Nanobody design against SpoVG

The target was the bacterial putative septation protein SpoVG.

Target sequence: MKITDVKVFLRESNQLKAFVNIVIDDAFIIRNIKVIEGENGLFIAMPSRRLSSGEYRDIAHPINTETRNYIEQTIIEKYKEVLKEALDAAESSEEAKHSYDEEE

Starting nanobody, numbered sequentially along the chain: QVQLQESGGGLVQAGGSLRLSCAASGHTVSSSNNGWFRQAPGKEREFVGAIFGSVDVTSYADSVKDRFTISRDNAKNTVYLEMNNLKPEDTAVYYCAARRRPRYRVRRPSGYNYWGQGTQVTVSS

Here is the predicted structure of the unmutated complex.
């Protein structure tokens, strides 16, 4: 199988870095994949639903390690590209001093 | 308490190289935004470059692109600015800056909460 498109929607949160949609073989879409910063770097979370127990279960996920690594590497690479563009574009003429110094 | 200390400044000939260090305490450089700014006499403080969060994505001012490189040594909790092919126009006091929670505003001084005292870099022709 081949990922044929990746769309990244950046987030400015501490752990949740982006939502991602992927298209497989120009034919199948998976929405609401998340890019999350964990203790050991970035990883992805597949779309899930909350069970009545309060636990979460993935509704779409890879079933072998090779596919999991392929999806994750492809998404994280695209996330870094989109992030680079956003950082370079942050020079728009906005003069906001309220960038929340109180957070530190 | 976050503290940043620059070192490695000095006098260098045009075309030369210099590496600045920014030693950090009170926060972890590997998961924060770290920036370098400079201020020449009679000029406003200007952006040099930044490195974003744990993913090491960088942004540079056009005037230093391809000549300057930012890196981090997580074991030493230190950020570096490697400056190559230096020009007299690069003469300035260089400041390192940090923000613990990464935000996309990396190219403006208001994007950072903590600052070092600065280190002088002088490039002679």
């Amino acid at each position: 199988m081949k990922i044929t498109d990746v769309k990244v929607f950046l987030r400015e949160s501490n752990q949740l870095k982006a939502f991602v949609n992927i298209v497989i073989d120009d034919a199948f879409i998976i929405r609401n994949i998340k890019v999350i910063e964990g203790e050991n770097g970035l990883f992805i979370a597949m779309p899930s639903r909350r069970l009545s127990s309060g636990e979460y279960r993935d509704i779409a996920h890879p079933i072998n390690t090779e596919t999991r690594n392929y999806i994750e590497q492809t998404i994280i690479e695209k996330y870094k590209e989109v992030l680079k563009e956003a950082l370079d574009a942050a020079e728009s003429s906005e003069e906001a001093k309220h960038s929340y110094d109180e957070e530190e | 308490q976050v503290q940043l200390q620059e070192s490695g400044g000095g006098l260098v000939q045009a075309g030369g190289s210099l590496r600045l260090s920014c030693a950090a305490s009170g926060h972890t450089v590997s998961s924060s935004n770290n920036g370098w700014f400079r201020q020449a006499p009679g000029k406003e403080r200007e952006f040099v470059g930044a490195i974003f969060g744990s993913v090491d994505v960088t942004s540079y001012a056009d005037s230093v692109k391809d000549r300057f490189t930012i890196s981090r040594d997580n074991a030493k909790n230190t950020v570096y600015l490697e400056m190559n092919n230096l020009k007299p126009e690069d003469t300035a006091v260089y400041y390192c800056a940090a923000r613990r929670r990464p935000r996309y505003r990396v190219r403006r001084p208001s994007g950072y909460n903590y600052w070092g005292q600065g280190t002088q870099v002088t490039v002679s022709s």

Nothing was measured at the bench; all structures and outcomes described here are computed predictions.

Step 1. The nanobody received leucine in place of Ser31, a CDR1 residue with no lasting target contact. The mutation was computed to be unfavorable, and the starting design remained the incumbent. Leu31 found no partner either. Binder Pro102 settled against target Ser13 and Asn14, while binder Arg107 left target Asp88. The larger nonpolar side chain may have been left exposed with nothing to cover it.

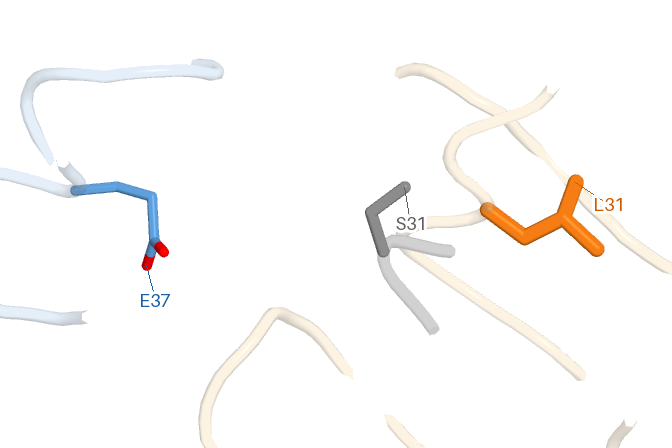
Leucine in place of Ser31 near target Glu37, with the old side chain gray, the new one orange and the target blue. The close-ups each come from a single predicted structure, whose polar contacts are dashed; the text counts only contacts that most of the models share.

Step 2. Serine went in place of Thr58 in CDR2, whose backbone hydrogen-bonded to target Lys84, and tyrosine in place of Arg107 in CDR3, which lay against target Asp88. The pair was predicted to destabilize the complex severely and was dropped. No reliable binding arrangement emerged, so the contacts offered no explanation.

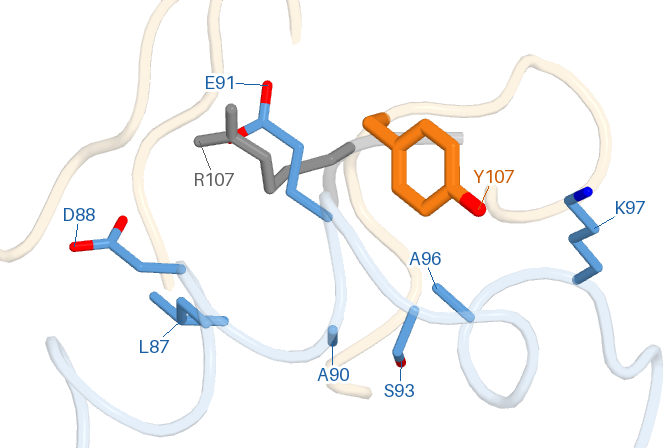
Tyrosine in place of Arg107, with target residues including Leu87, Asp88, Ala90 and Glu91.

Step 3. This step put threonine in place of Ser31, still without a steady partner, and asparagine in place of CDR3 Arg105, which formed a salt bridge with target Glu94. Predicted binding was essentially unchanged, and the incumbent stood. Thr31 grazed target Glu37, and Asn105 grazed target Ala90. The salt bridge was apparently dispensable, as exposed ion pairs often are.

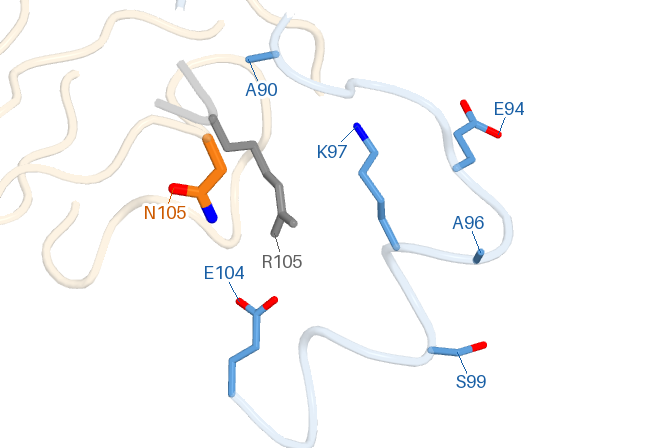
Asparagine in place of Arg105, with target residues including Ala90 and Glu94.

Step 4. CDR3 took histidine in place of Arg100, which was salt-bridged to target Glu104, and alanine in place of Val106, which rested on target Leu87. The variant was predicted to bind far more weakly and was set aside. His100 held no contact, Ala106 hardly reached Leu87, and binder Tyr104 lost that leucine too. Either the missing charge pair or the thinner hydrophobic cover could have been responsible.

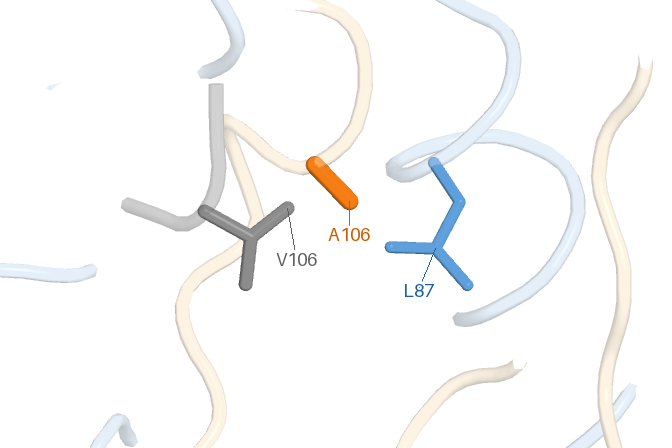
Alanine in place of Val106, beside target Leu87.

Step 5. The mutations were valine in place of CDR3 Arg99, which skimmed the target's acidic tail, and asparagine in place of Arg107, the neighbor of target Asp88. Together they were computed to be strongly unfavorable and were not kept. The nanobody shifted: Val99 had no stable contact, Asn107 hydrogen-bonded to the backbone of target Ala90, and binder Val106 came off target Leu87. Removing two positive charges near an acidic surface plausibly contributed.

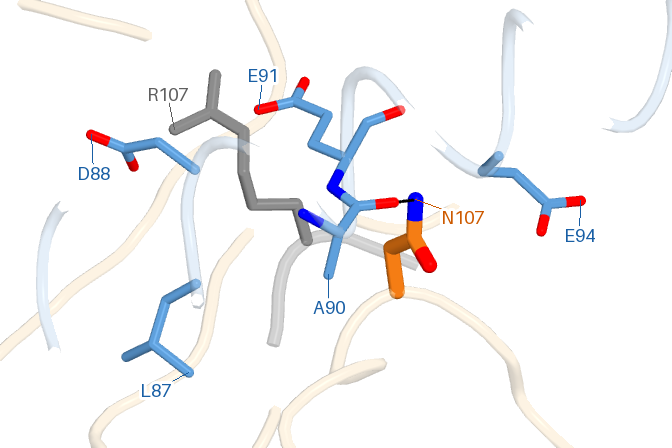
Asparagine in place of Arg107, with target residues including Leu87, Asp88 and Ala90.

Step 6. Glycine in place of CDR2 Ser54, which hydrogen-bonded to target Glu37, was combined with glutamine in place of Arg105, the partner of target Glu94. This design was predicted to bind more tightly and became the incumbent. Gly54 only brushed target Glu37 and Leu42, and Gln105 brushed target Ala90 and Tyr100. Binder Val57 and Arg107 also let go of target Leu87 and Asp88, respectively. These contacts did not explain the gain, though glycine may have eased the CDR2 turn.

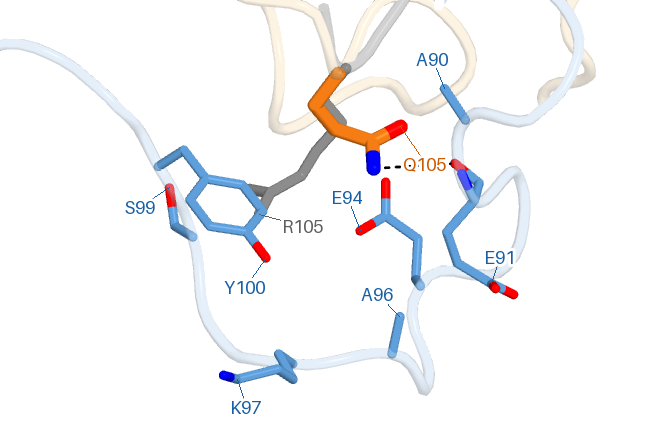
Glutamine in place of Arg105, with target residues including Ala90, Glu94 and Tyr100.

Step 7. CDR2 received tryptophan in place of Thr58, whose backbone bonded to target Lys84, and asparagine in place of Ser59, which touched target Leu87 and hydrogen-bonded to Asp88. A large destabilization of the complex was predicted, so neither was retained. Asn59 kept the Asp88 bond but not the Leu87 contact, and Trp58 made no steady contact. The bulkier pair probably disturbed the strand's fit against the target helix.

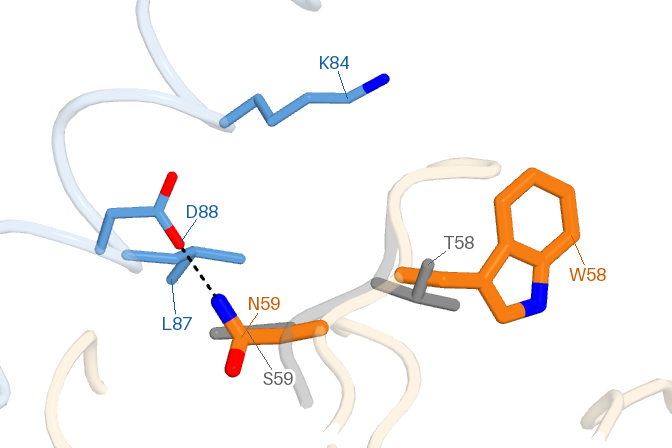
Tryptophan in place of Thr58 and asparagine in place of Ser59, with target Lys84, Leu87 and Asp88.

Step 8. Next came glutamate in place of CDR2 Val57, which sat against target Lys80, Leu83 and Lys84, and alanine in place of CDR3 Arg101, lightly touching target Asn14 and Glu102. The change was computed to be very unfavorable and was discarded. Ala101 kept those light contacts, while Glu57 lay on target Leu83, Lys84 and Leu87. Binder Val55 moved from target Lys80 to Leu83, and binder Tyr104 lost Leu87. A carboxylate against leucines was a likely cost, despite the nearby lysines.

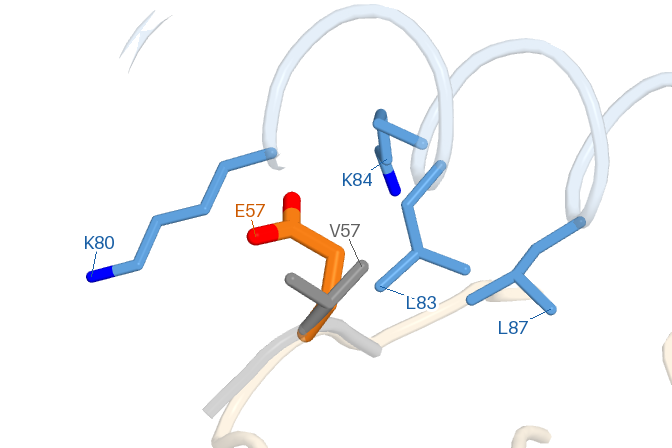
Glutamate in place of Val57, with target Lys80, Leu83, Lys84 and Leu87.

Step 9. Tyrosine was put in place of CDR2 Phe52, which covered target Leu83 and Leu87, and serine in place of CDR3 Arg103, which leaned on target Glu12. The pair was predicted to stabilize the complex and was carried forward. Tyr52 preserved the leucine packing, and Ser103 hydrogen-bonded to Glu12. Binder Ser31 gained a bond to target Glu37 and binder Pro102 met target Asn14, although binder Arg99 lost a salt bridge to target Asp101. The added polar contacts may have helped, but the mutations could not be credited separately.

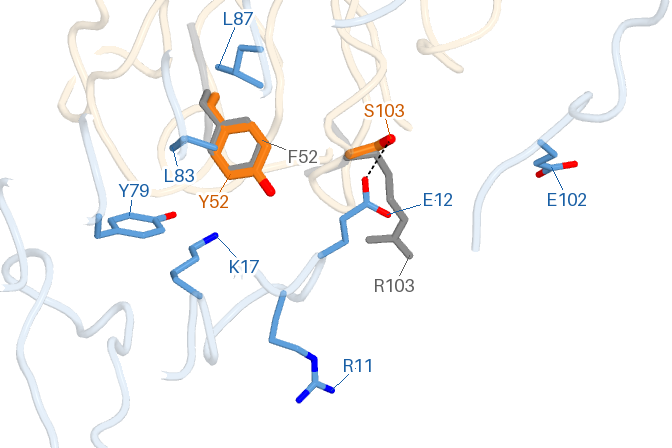
Tyrosine in place of Phe52 and serine in place of Arg103, with target residues including Glu12, Leu83 and Leu87.

Step 10. In CDR3, leucine went in place of Pro102, which lay on target Asn14, and asparagine in place of Ser110, whose backbone and side chain hydrogen-bonded to target Glu94. Weaker binding was predicted, and the incumbent stayed. Leu102 still met Asn14, but Asn110 disengaged, and binder Arg108 also lost Glu94. Binder Ser31 traded its bond with target Glu37 for a backbone bond to Asn14. Losing the hold on Glu94, or proline's rigidity, could have accounted for this.

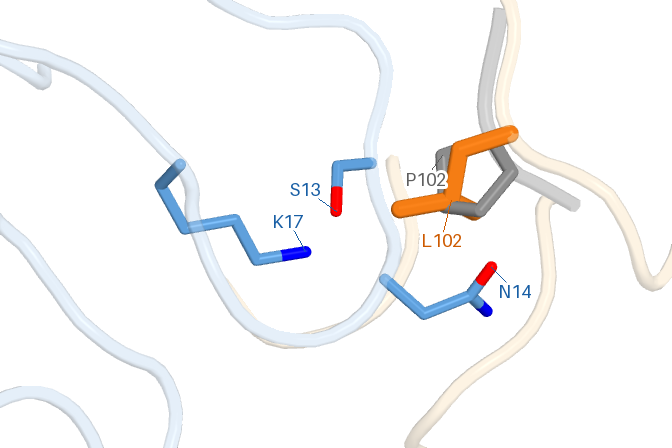
Leucine in place of Pro102, with target Ser13, Asn14 and Lys17.

Step 11. The sole mutation was leucine in place of CDR3 Tyr104, which contacted target Leu10, Glu12, Leu83 and Leu87 and hydrogen-bonded to the Arg11 backbone and, through its own backbone, to Glu12. It was computed to be favorable, giving a new incumbent. Leu104 packed against target Leu10, Glu12 and Ala86 and kept the backbone bond to Glu12. Binder Arg100 gained a backbone bond to target Asn14, and binder Pro102 reached target Ser13. The smaller side chain probably let CDR3 sit closer to that target loop.

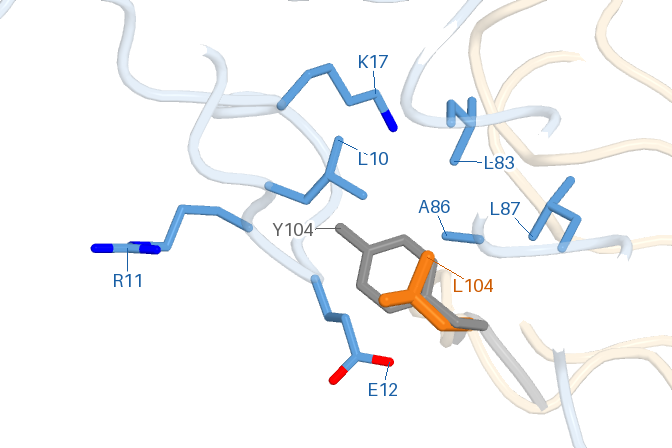
Leucine in place of Tyr104, with target residues including Leu10, Glu12 and Ala86.

Step 12. Arginine in place of Ser59, which met target Leu87 and Asp88, was paired with asparagine in place of Ser110, bonded to target Glu94. The variant was predicted to bind more weakly and was not adopted. Arg59 formed a salt bridge with Asp88, bonded to the target's Lys84 backbone and packed along the helix, while binder Arg107 paired with target Glu91. However, Asn110 merely grazed target Glu95, and binder Thr58, Ser103 and Leu104 lost target Lys84, Glu12 and Leu10, respectively. The new ion pairs seemingly could not repay those losses.

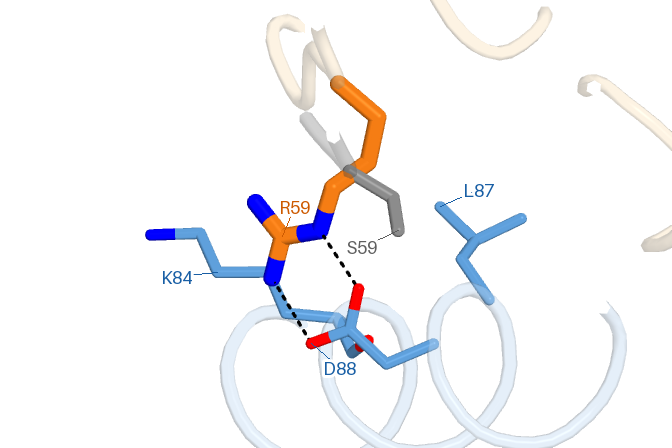
Arginine in place of Ser59, with target Lys84, Leu87 and Asp88.

Step 13. CDR1 took glycine in place of Ser30, which scarcely touched target Glu37. The computed effect was neutral, leaving the incumbent as it was. Gly30 made the same marginal contact, suggesting that the hydroxyl had contributed little.

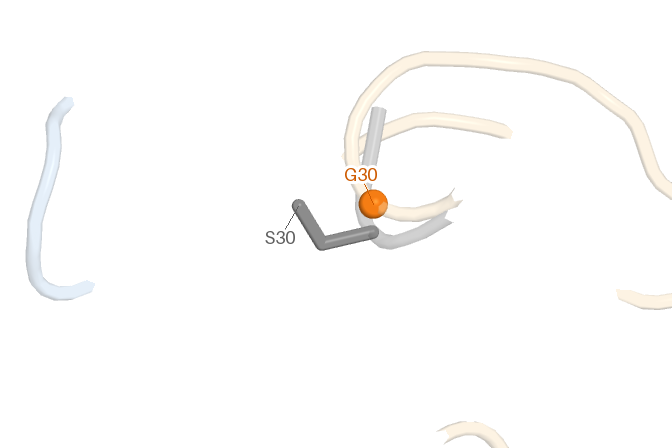
Glycine in place of Ser30, with no target residue close enough to draw.

Step 14. Aspartate went in place of Gly54, which skirted target Lys17, Glu37 and Leu42, and glycine in place of Arg100, backbone-bonded to target Asn14. These mutations were predicted to destabilize the complex greatly and were rejected. Asp54 pressed against Glu37, and Gly100 barely reached Asn14. Binder Ser31, Gly53 and Ser103 lost their hydrogen bonds to target Glu37, Lys17 and Glu12, respectively. Repulsion between the carboxylates was a likely cause, perhaps compounded by a more flexible CDR3.

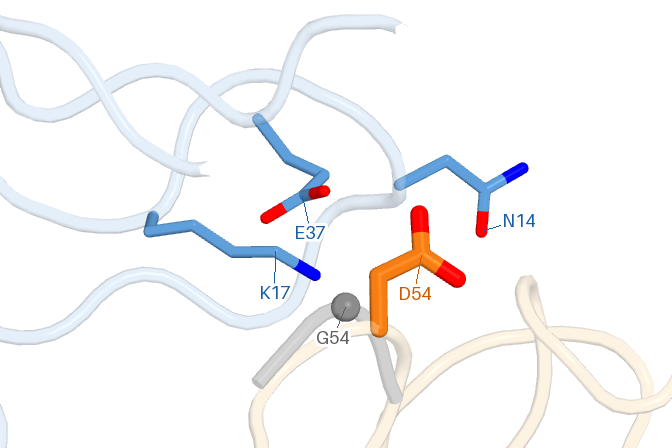
Aspartate in place of Gly54, with target Asn14, Lys17 and Glu37.

Step 15. The step combined threonine in place of CDR2 Val55, which lay among target Leu42, Tyr79 and Lys80, with alanine in place of CDR3 Pro109, which rested on target Glu94. No appreciable change in binding was predicted, and the incumbent was retained. Thr55 packed against target Leu42, Tyr79 and Leu83, Ala109 made a backbone bond to Glu94, and binder Asp56 gained a salt bridge to Lys80. Threonine's valine-like shape probably preserved the fit.

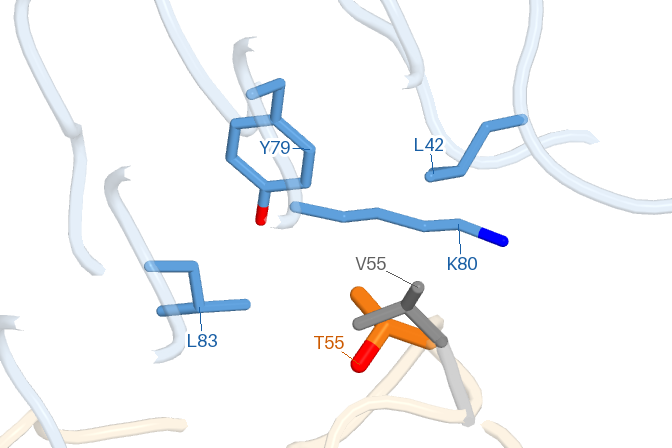
Threonine in place of Val55, with target Leu42, Tyr79, Lys80 and Leu83.

Step 16. CDR2 received phenylalanine in place of Tyr52, on target Leu83 and Leu87, and proline in place of Val57, on target Lys80, Leu83 and Lys84. Much weaker binding was predicted, and both were dropped. Phe52 kept the leucine contacts, but Pro57 retained only Leu83. Binder Ser31, Gly53 and Arg100 lost their bonds to target Glu37, Lys17 and Asn14, respectively. Proline may have distorted the strand, though the missing tyrosine hydroxyl could also have mattered.

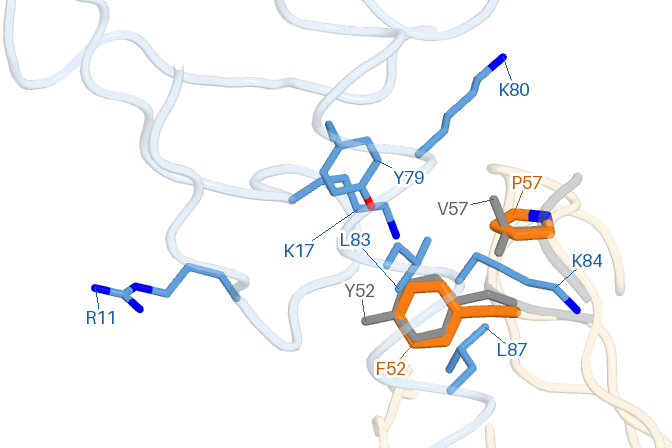
Phenylalanine in place of Tyr52 and proline in place of Val57, with target residues including Lys80, Leu83, Lys84 and Leu87.

Step 17. Aspartate in place of Val106, which covered target Leu87, came with glycine in place of Ser110, bonded to target Glu94. The combination was computed to be highly unfavorable and went no further. Asp106 hardly touched Leu87, and Gly110 detached. Binder Arg107 picked up target Glu91 and the Leu87 backbone, but hydrogen bonds to target Glu12, Asn14 and Glu37 disappeared. Putting charge on a hydrophobic patch and releasing Glu94 were both plausible costs.

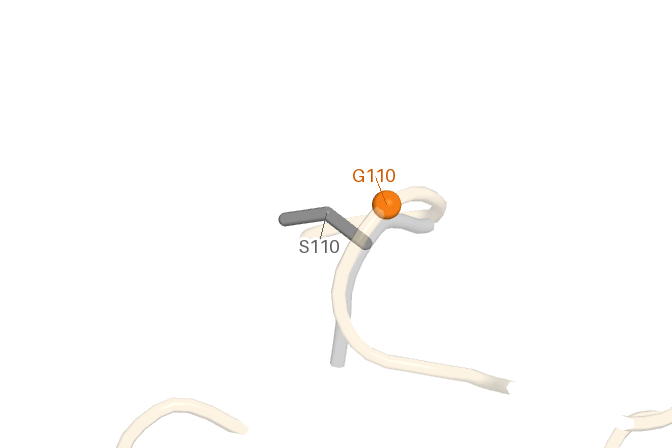
Glycine in place of Ser110, with the old binder laid onto the new pose and no target residue near enough to draw.

Step 18. Aspartate was placed instead of Val57, which contacted target Lys80, Leu83 and Lys84, and asparagine in place of Ser103, hydrogen-bonded to target Glu12. The complex was predicted to be sharply destabilized, and the incumbent held. No dependable pose was obtained from which to read contacts, although the outcome agreed with the other variants that gave up Val57.

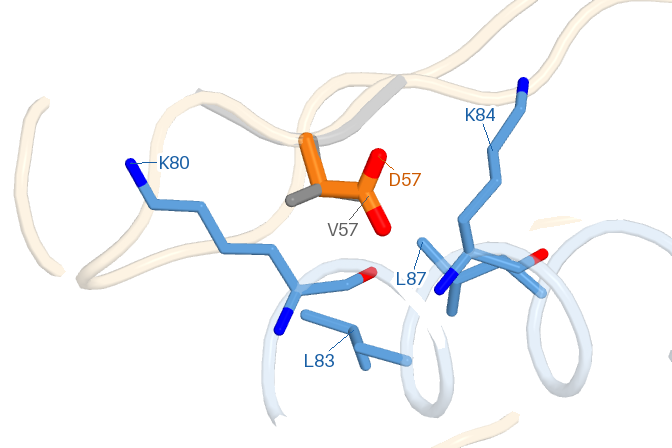
Aspartate in place of Val57, with the variant laid onto the earlier design's pose beside target Lys80, Leu83, Lys84 and Leu87.

The best design came from step 11 and carried Tyr52, Gly54, Ser103, Leu104 and Gln105. It was predicted to bind far more tightly than the starting nanobody, with a confidently modelled interface.

Final sequence: QVQLQESGGGLVQAGGSLRLSCAASGHTVSSSNNGWFRQAPGKEREFVGAIYGGVDVTSYADSVKDRFTISRDNAKNTVYLEMNNLKPEDTAVYYCAARRRPSLQVRRPSGYNYWGQGTQVTVSS

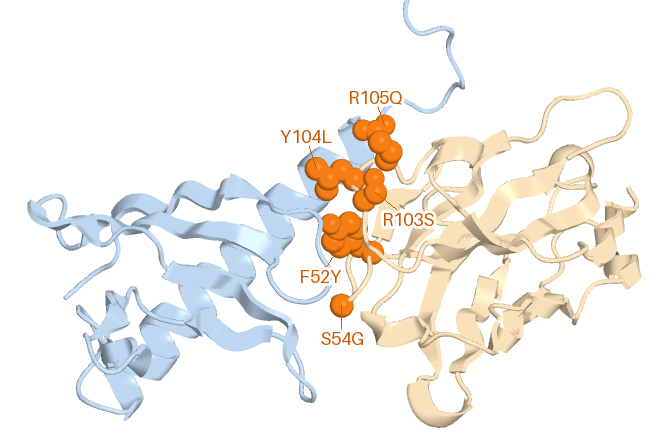
The final complex, with the target pale blue, the binder pale orange and side chains that differ from the start as orange spheres.

Against this target, the predictions favored nonpolar cover over the helix bearing Leu83 and Leu87, extending to Leu42 and Tyr79. The binder supplied it with an aromatic ring at 52 and compact branched side chains at 55, 57 and 106; threonine appeared tolerable at 55. Leucine was preferred to tyrosine at binder position 104, against target Leu10 and Ala86, the only gain traced to a single mutation.

Around that core, the favored design used small hydroxyl side chains: binder Ser31, Ser59, Ser103 and Ser110 bonded to target Glu37, Asp88, Glu12 and Glu94, respectively. Backbone bonds from binder Gly53, Thr58 and Arg100 held target Lys17, Lys84 and Asn14. Glycine suited binder position 54, and 105 did not need a charge.

The predictions argued against acidic residues at binder positions 54, 57 and 106, proline at 57, alanine at 106, leucine at 31, and replacing Thr58, Ser59, Arg100, Arg107 or Ser110. Except for leucine at 31, these warnings came from paired mutations, so individual blame remained uncertain. Extra salt bridges were not favored when they came at the expense of the existing packing and hydrogen bonds.